The target was ribonuclease P protein component 1 from Archaea, or possibly one domain of it.

Target sequence: MSDEIHMPWLARSITVLESSDPTLVGLSGTILNETRRTIHVQTGEGEVRLAKNVITFTIDSGDSIDGSTVTQRPEDRINRRYRRD

Starting binder sequence: QNYAEILKDGSIIEFHDKGFVNIYSEVNGKPLTIRIPTPKSKSKKLIKKIIKIVKKGLKQIRAAGGNSYYINNAIDDMVDELEKLQ

Modelled complex:
């Protein structure tokens, strides 16, 4: 269970570990905004909006997050209750 | 192979055989770049559906008049619709 899925991401660092878009692998930057489906990132080459379900990523030095599992609005993601076995 | 569809407004949809699209557009003179997954294998019929969804989303973005709430919703809806094709 990753602690970062319950934390705010704004202004924190993101690093893409895996993606179906190979040009995204290793992409890093500062999170400018988050929506239900996307993460808005400032990279050294400019701004990009990434569909959460196209990436596996880390926030700062945290655990890997599968973006398809965090497709909630930030306020809903942060307050999401853990109900699994 | 990868290829690009150039829209009437100058926006570009790059189709990638690895199962995503890169959308290059602009809002109020600022670049807008969006990366969204799509089905990996694409028929001509599926490509037309993807183009239609992206055109609809870009039209909504332009109609938003710079309002980030409506822009963000249009992008989220586009991701939702493209996910349904998978």
């Amino acid at each position: 269970m990753s602690d970062e899925i319950h934390m705010p991401w704004l202004a924190r660092s993101i690093t893409v570990l895996e993606s179906s878009d190979p040009t995204l692998v290793g992409l890093s930057g500062t999170i400018l905004n988050e929506t239900r489906r996307t993460i808005h990132v400032q990279t050294g080459e400019g701004e990009v909006r990434l569909a959460k379900n196209v990436i596996t990523f880390t926030i700062d030095s945290g655990d890997s997050i599968d973006g398809s599992t965090v497709t909630q609005r930030p306020e809903d993601r942060i307050n999401r209750r853990y109900r699994r076995d | 192979q990868n290829y690009a569809e150039i829209l009437k407004d100058g926006s570009i949809i790059e189709f990638h055989d690895k199962g995503f699209v890169n959308i290059y557009s602009e809002v109020n003179g600022k670049p807008l770049t969006i990366r969204i997954p799509t089905p990996k294998s694409k028929s001509k019929k599926l490509i037309k559906k993807i183009i239609k969804i992206v055109k609809k989303g870009l039209k909504q973005i332009r109609a938003a008049g710079g309002n980030s709430y409506y822009i963000n919703n249009a992008i989220d809806d586009m991701v939702d619709e493209l996910e349904k094709l998978q």

All structures and binding changes reported here were predicted, not measured.

The first variant gave the binder tryptophan in place of Ile34, aspartate in place of Asn72 and phenylalanine in place of Asp76. Its predicted binding fell far short of the starting design, the initial baseline. Binder Asp76, on the second helix, had hydrogen bonded to target Thr35 and the backbone of target Arg36 and Arg37, which a phenyl ring cannot do. That loss was a plausible cause, but the variant could not be placed reliably on the target.

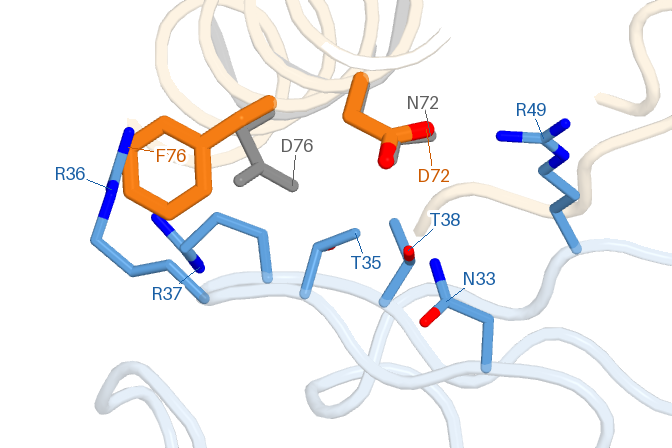
Phenylalanine in place of Asp76 and aspartate in place of Asn72, overlaid on the baseline pose near target Thr35, Arg36, Arg37 and Arg49, with old side chains gray, new ones orange and target residues blue. These views use one predicted model apiece and draw its polar contacts as dashes; a bond that most other predictions lack is treated as absent in the text.

The thing to know about glycine in place of both Lys18 and Asp76 was that it greatly weakened the predicted interaction. No dependable complex emerged. Binder Lys18, in a loop, had only grazed target Ser20 and Pro22, so suspicion again fell on removing the carboxylate at binder position 76. Glycine may also have loosened the helix.

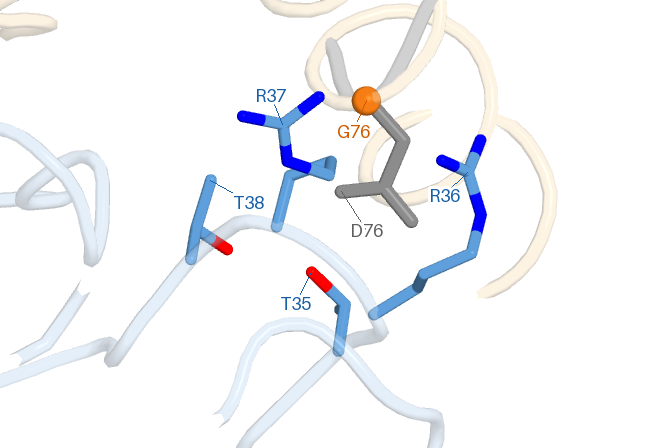
Glycine in place of Asp76, overlaid on the baseline pose beside target Thr35 through Thr38.

From what the model said, histidine in place of Phe20, glutamine in place of Asn22 and tryptophan in place of Ile34 likely diminished binding severely. Binder Phe20, on the third strand, had rested against target Ser20, Asp21 and Pro22, while the other replaced residues hardly reached the target. A more polar ring or a bulky tryptophan could have been responsible, but the pose was too uncertain to tell.

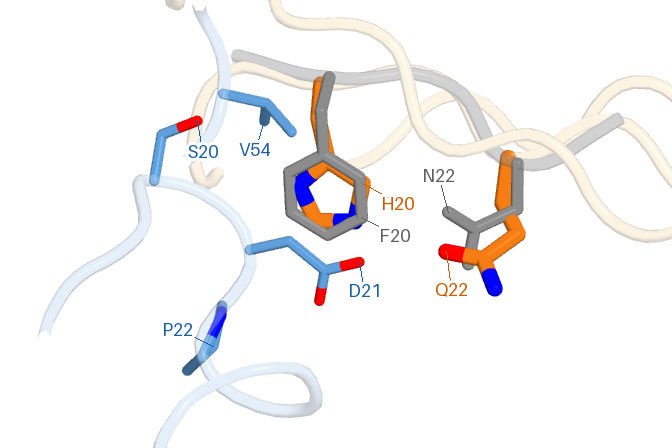
Histidine in place of Phe20 and glutamine in place of Asn22, overlaid on the baseline pose near target Ser20, Asp21 and Pro22.

With tyrosine in place of Phe20, methionine in place of Arg35 and serine in place of Pro37, binding was expected to weaken sharply. Binder Arg35, on the fourth strand, had formed a salt bridge with target Asp21, hydrogen bonded to target Thr23 and lain against target Leu24 and Leu50. Methionine could mimic only the nonpolar part of that role. This may have mattered, although no trustworthy pose was available to confirm it.

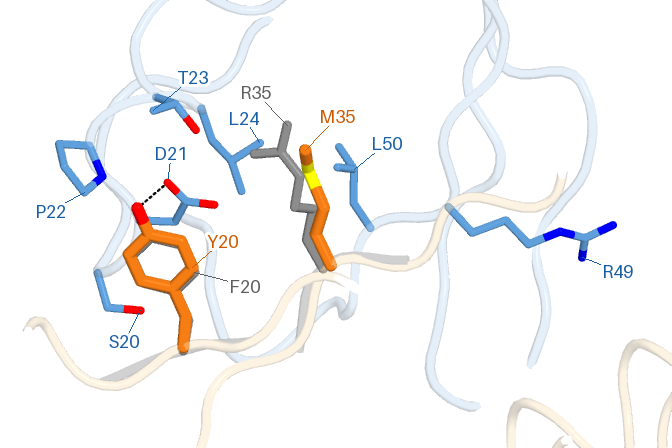
Methionine in place of Arg35 and tyrosine in place of Phe20, with target Ser20 through Leu24, Arg49 and Leu50.

Threonine in place of Lys18 and aspartate in place of Asn72 put predicted binding above the baseline. Binder Thr18 gained a hydrogen bond to the backbone of target Ser20. Binder Asp72 stayed against target Thr35, turned the hydrogen bond with target Arg49 into a salt bridge and added a hydrogen bond to target Asn33. Binder Ile34 also settled against that arginine. An acid of nearly the same shape as asparagine seemed well suited to this basic patch, though either mutation could have supplied the gain. Both were carried into the new baseline.

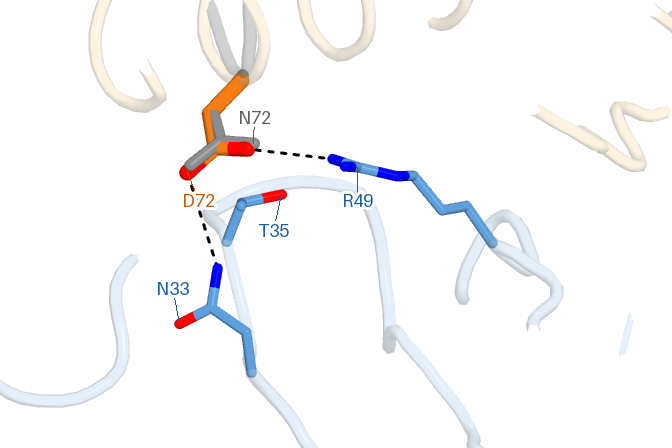
Aspartate in place of Asn72, with target Asn33, Thr35 and Arg49.

Per the model, lysine in place of Thr18, alanine in place of Pro37 and tyrosine in place of Arg62 probably lowered affinity by a wide margin. Restoring lysine gave up the hydrogen bond to target Ser20, and alanine scarcely reached target Asn53 and Val54, where the proline ring had fitted. Binder Ile34 and Ile36 lost their packing too, suggesting a less well seated fourth strand. Binder position 62, on the first helix, had no lasting target contact with either side chain.

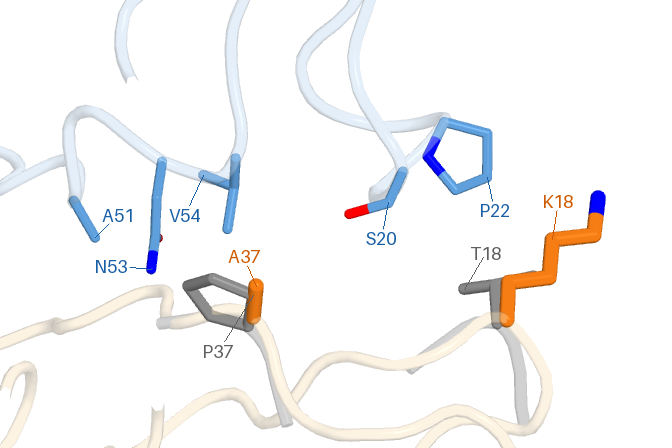
Alanine in place of Pro37 and lysine in place of Thr18, with target Ser20, Pro22, Asn53 and Val54.

The variant with valine in place of Ile13, serine in place of Thr33 and lysine in place of Ser68 roughly matched the baseline in predicted binding. Binder Ser33 kept the backbone hydrogen bond to target Arg49 but, lacking threonine's methyl group, lost the packing against target Val48. Binder Lys68, on the second helix, gained a hydrogen bond to target Asn33, while position 13 on the second strand stayed out of contact. The changes may have offset each other, and the baseline was kept.

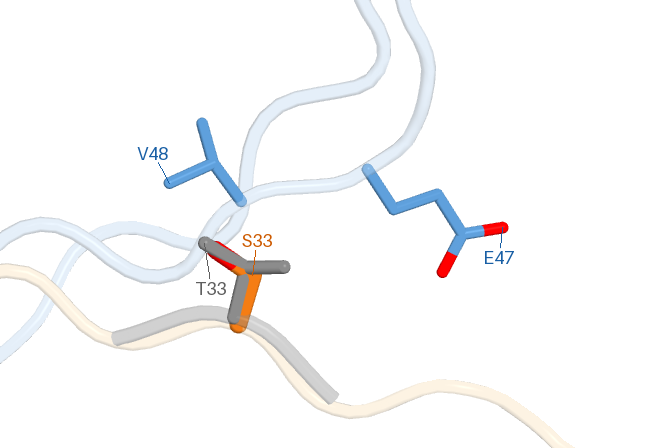
Serine in place of Thr33, with target Glu47 and Val48.

The main point about glycine in place of Asp72, tyrosine in place of Asp77 and leucine in place of Val79 was that they weakened the modelled interaction. All lay on the binder's second helix. Leucine retained valine's contacts with target Arg37 and Ala51, and binder Asp77 had only brushed target Arg36. Glycine was the likeliest culprit, since it gave up the salt bridge to target Arg49 and the hydrogen bond to target Asn33. Binder Leu32 and Ile34 also came away from that arginine.

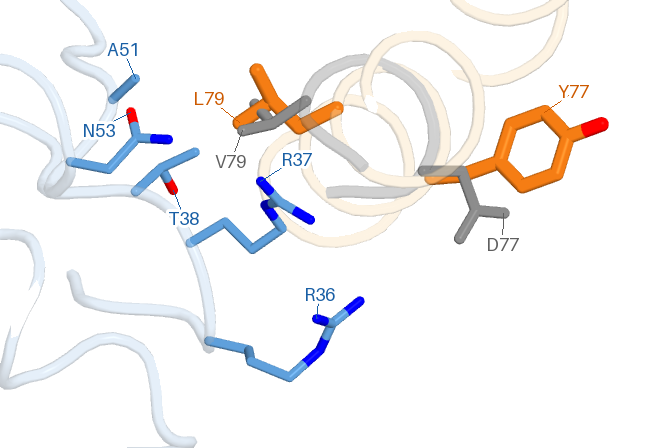
Leucine in place of Val79 and tyrosine in place of Asp77, with target Arg36, Arg37 and Ala51.

Going by the model, glutamate in place of Leu32, methionine in place of Ile34 and leucine in place of Ile71 likely diminished binding. Binder Glu32, on the fourth strand, formed a salt bridge with target Arg49 but also sat near target Glu47, where repulsion may have cancelled the benefit. The methionine and leucine met target Arg49 much as their predecessors had. Elsewhere some contacts formed, while those of binder Thr18, Ile36 and Pro37 were partly or wholly lost.

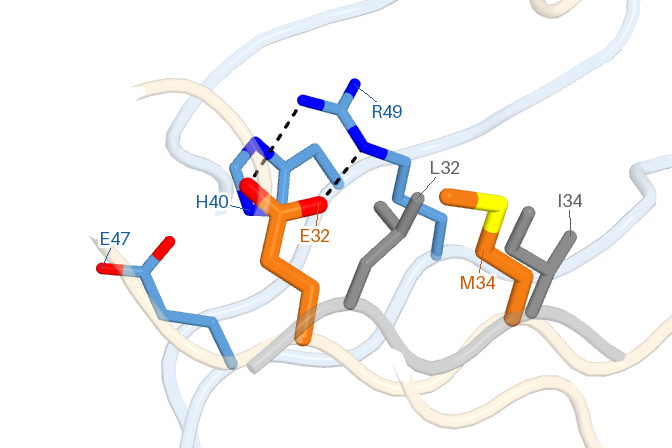
Glutamate in place of Leu32 and methionine in place of Ile34, with target His40, Glu47 and Arg49.

When glycine in place of Phe20, glutamate in place of Asp76 and isoleucine in place of Val79 were applied, the expected hold on the target became much weaker. Glycine left nothing to rest against target Asp21, and binder Ile79 kept contact with target Arg37 but not Ala51. Binder Glu76 preserved aspartate's hydrogen bonds and added a salt bridge to target Arg37, so lost packing seemed a better explanation than the longer acid.

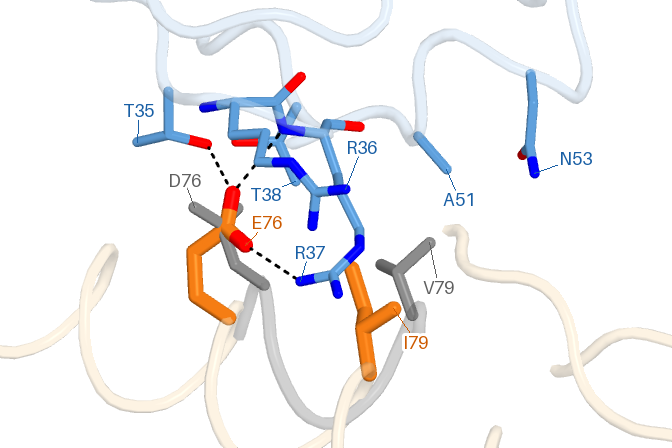
Glutamate in place of Asp76 and isoleucine in place of Val79, with target Thr35, Arg36, Arg37 and Ala51.

The prediction for serine in place of Leu32, lysine in place of Arg35 and alanine in place of Glu83 came in far below the baseline. Lysine kept the positive charge but lost the links to target Asp21 and Thr23, perhaps because it lacks arginine's reach and branched hydrogen-bonding head. Serine only skimmed target Arg49, and alanine removed a salt bridge between the binder's second helix and target Arg37. Any of these losses could have contributed.

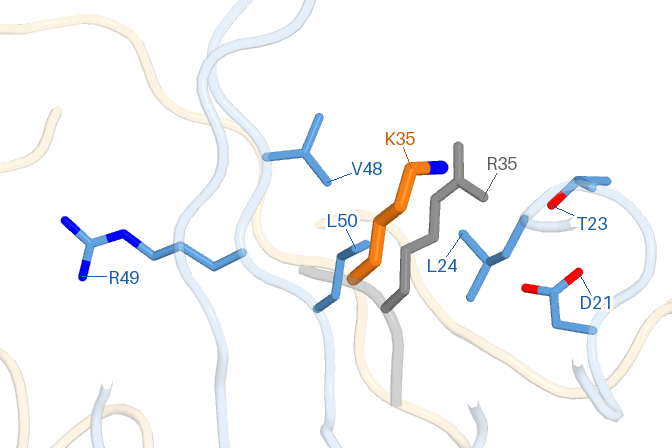
Lysine in place of Arg35, with target Asp21, Thr23, Leu24 and Val48 through Leu50.

According to the model, tryptophan in place of Phe20 and lysine in place of Arg35 probably lowered affinity steeply. Both original binder residues had touched target Asp21, so a larger ring and a shorter base may have disrupted the same patch. The variant's placement was too doubtful to show what had changed.

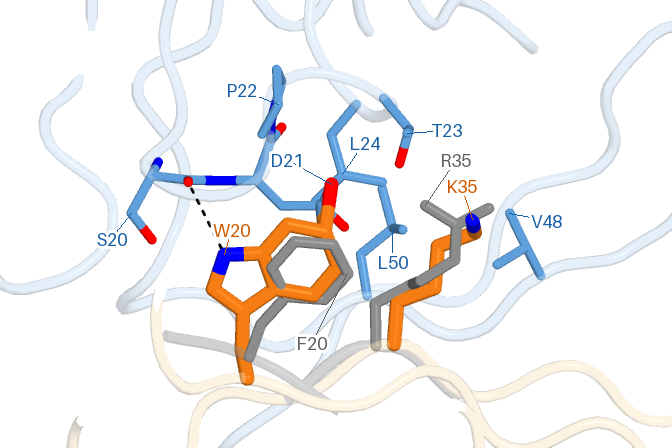
Lysine in place of Arg35 and tryptophan in place of Phe20, with target Ser20 through Leu24.

The variant with threonine in place of Ser25, serine in place of Thr33 and lysine in place of Ser68 outperformed the baseline in predicted binding. Binder Ser33 now paired its backbone with target Glu47 as well as Arg49, and binder Leu32 spread onto target His40, Glu47 and Val48. Binder Lys68 again hydrogen bonded to target Asn33. The same serine and lysine had brought no gain alongside Val13, so Thr25 on the binder's third strand may have helped seat the sheet, despite having no persistent target contact itself. All three mutations entered the baseline.

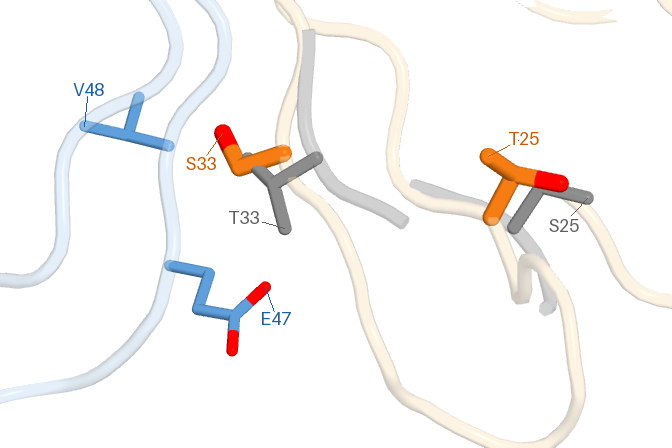
Serine in place of Thr33 and threonine in place of Ser25, with target Glu47 and Val48.

The thing to know about leucine in place of Phe20 and proline in place of Asp72 was that the computed interaction became far weaker. Leucine still touched target Asp21 but no longer Ser20. Proline forfeited the polar links to target Asn33 and Arg49 and may have distorted the helix. As with glycine at that position, binder Leu32 and Ile34 lost their packing against target Arg49.

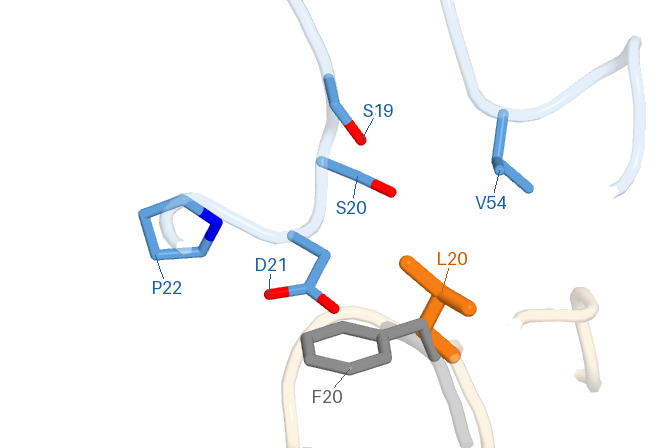
Leucine in place of Phe20, with target Ser19 through Pro22 and Val54.

From what the model said, valine in place of Ile13, glutamine in place of Lys42 and lysine in place of Gly65 likely enhanced binding. None of these binder positions, one on the second strand and two in loops, held a stable target contact before or after. The backbone of binder Gly19 gained a hydrogen bond to target Ser20, but the contacts did not explain how the mutations helped. This variant became the baseline.

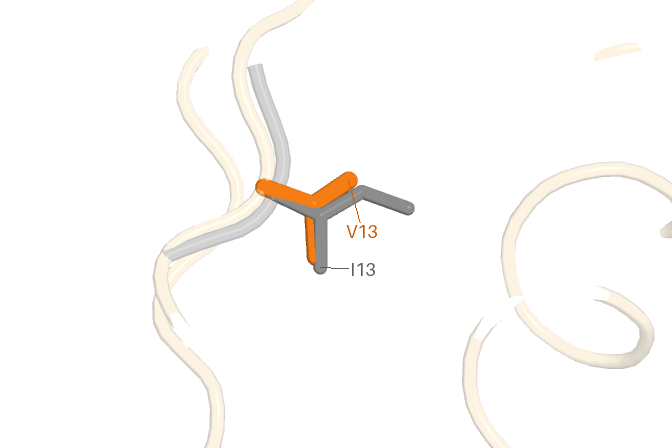
Valine in place of Ile13, with no target residue near enough to be drawn.

With lysine in place of Phe20 and glutamine in place of Leu32, binding was expected to weaken greatly. Binder Lys20 bonded to target Asp21 and Thr23 while binder Arg35 lost those same partners, which suggested competition between them. Binder Gln32 hydrogen bonded to target Glu47 and Arg49 but gave up leucine's packing against target His40, Val48 and Arg49. The new polar contacts apparently did not repay what they displaced.

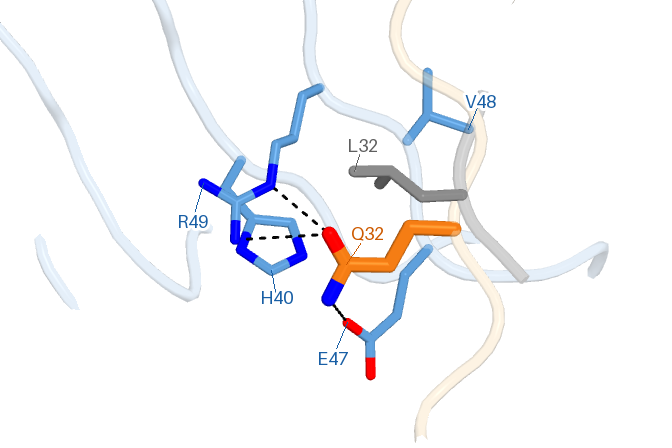
Glutamine in place of Leu32, with target His40, Glu47, Val48 and Arg49.

Aspartate in place of Ile34 and glutamate in place of Ile75 left predicted binding far below the baseline. Both binder isoleucines, one on the fourth strand and one on the second helix, had lain against target Arg49. Although acids complement arginine's charge, they may have been costly in a snug, nonpolar setting. No credible bound arrangement emerged to test that idea.

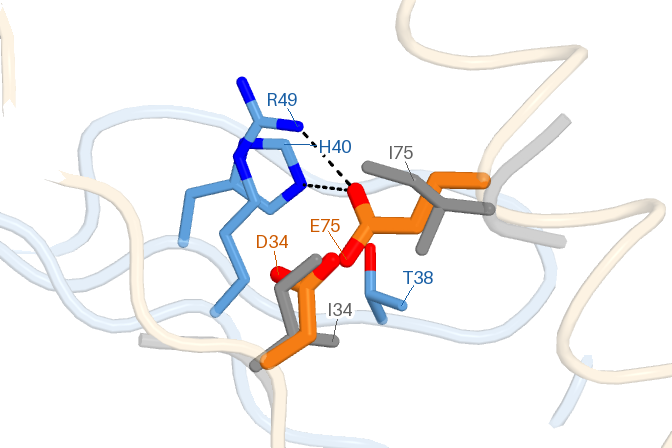
Glutamate in place of Ile75 and aspartate in place of Ile34, with target Thr38, His40 and Arg49.

The best design overall was the last baseline, which differed from the start by Val13, Thr18, Thr25, Ser33, Gln42, Lys65, Lys68 and Asp72. It was predicted to bind far better than the starting design, and its interface was modelled with confidence.

Final binder sequence: QNYAEILKDGSIVEFHDTGFVNIYTEVNGKPLSIRIPTPKSQSKKLIKKIIKIVKKGLKQIRAAKGNKYYIDNAIDDMVDELEKLQ

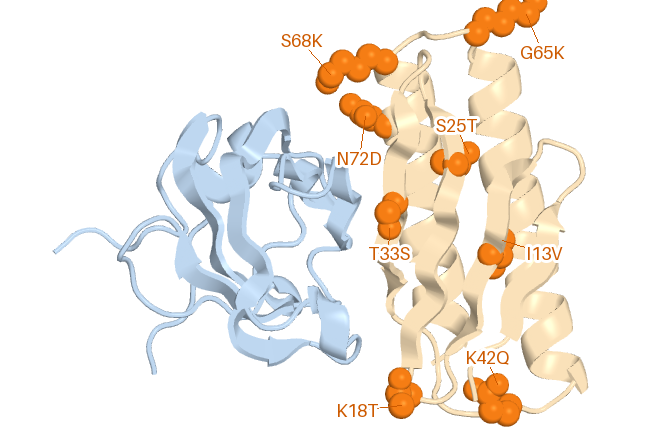
The final complex, with the target pale blue, the binder pale orange and side chains that differ from the start as orange spheres.

The predictions favored a binder strand whose backbone, at positions 33 and 35, paired with target Glu47, Arg49 and Ala51. Nonpolar side chains surrounded it: binder Leu32, Ile34 and Ile75 against target Arg49, binder Ile36 and Val79 against target Ala51, and binder Pro37 against target Asn53 and Val54. The target stretch from Ser20 to Leu24 was best served by phenylalanine at binder position 20 and arginine at 35. Along the second helix, the predictions favored acids facing the target's arginines, with binder Asp72 at target Arg49 and binder Asp76, Asp80 and Glu83 at the loop carrying target Arg36 and Arg37.

Because mutations always came in groups, these preferences remained inferences. The predictions argued against replacing binder Phe20, Arg35 or Pro37, even with similar residues, against polar side chains at binder positions 32, 34 and 75, and against stripping the acid from position 72 or 76. An added salt bridge was not enough when existing packing or hydrogen bonds were lost along with it.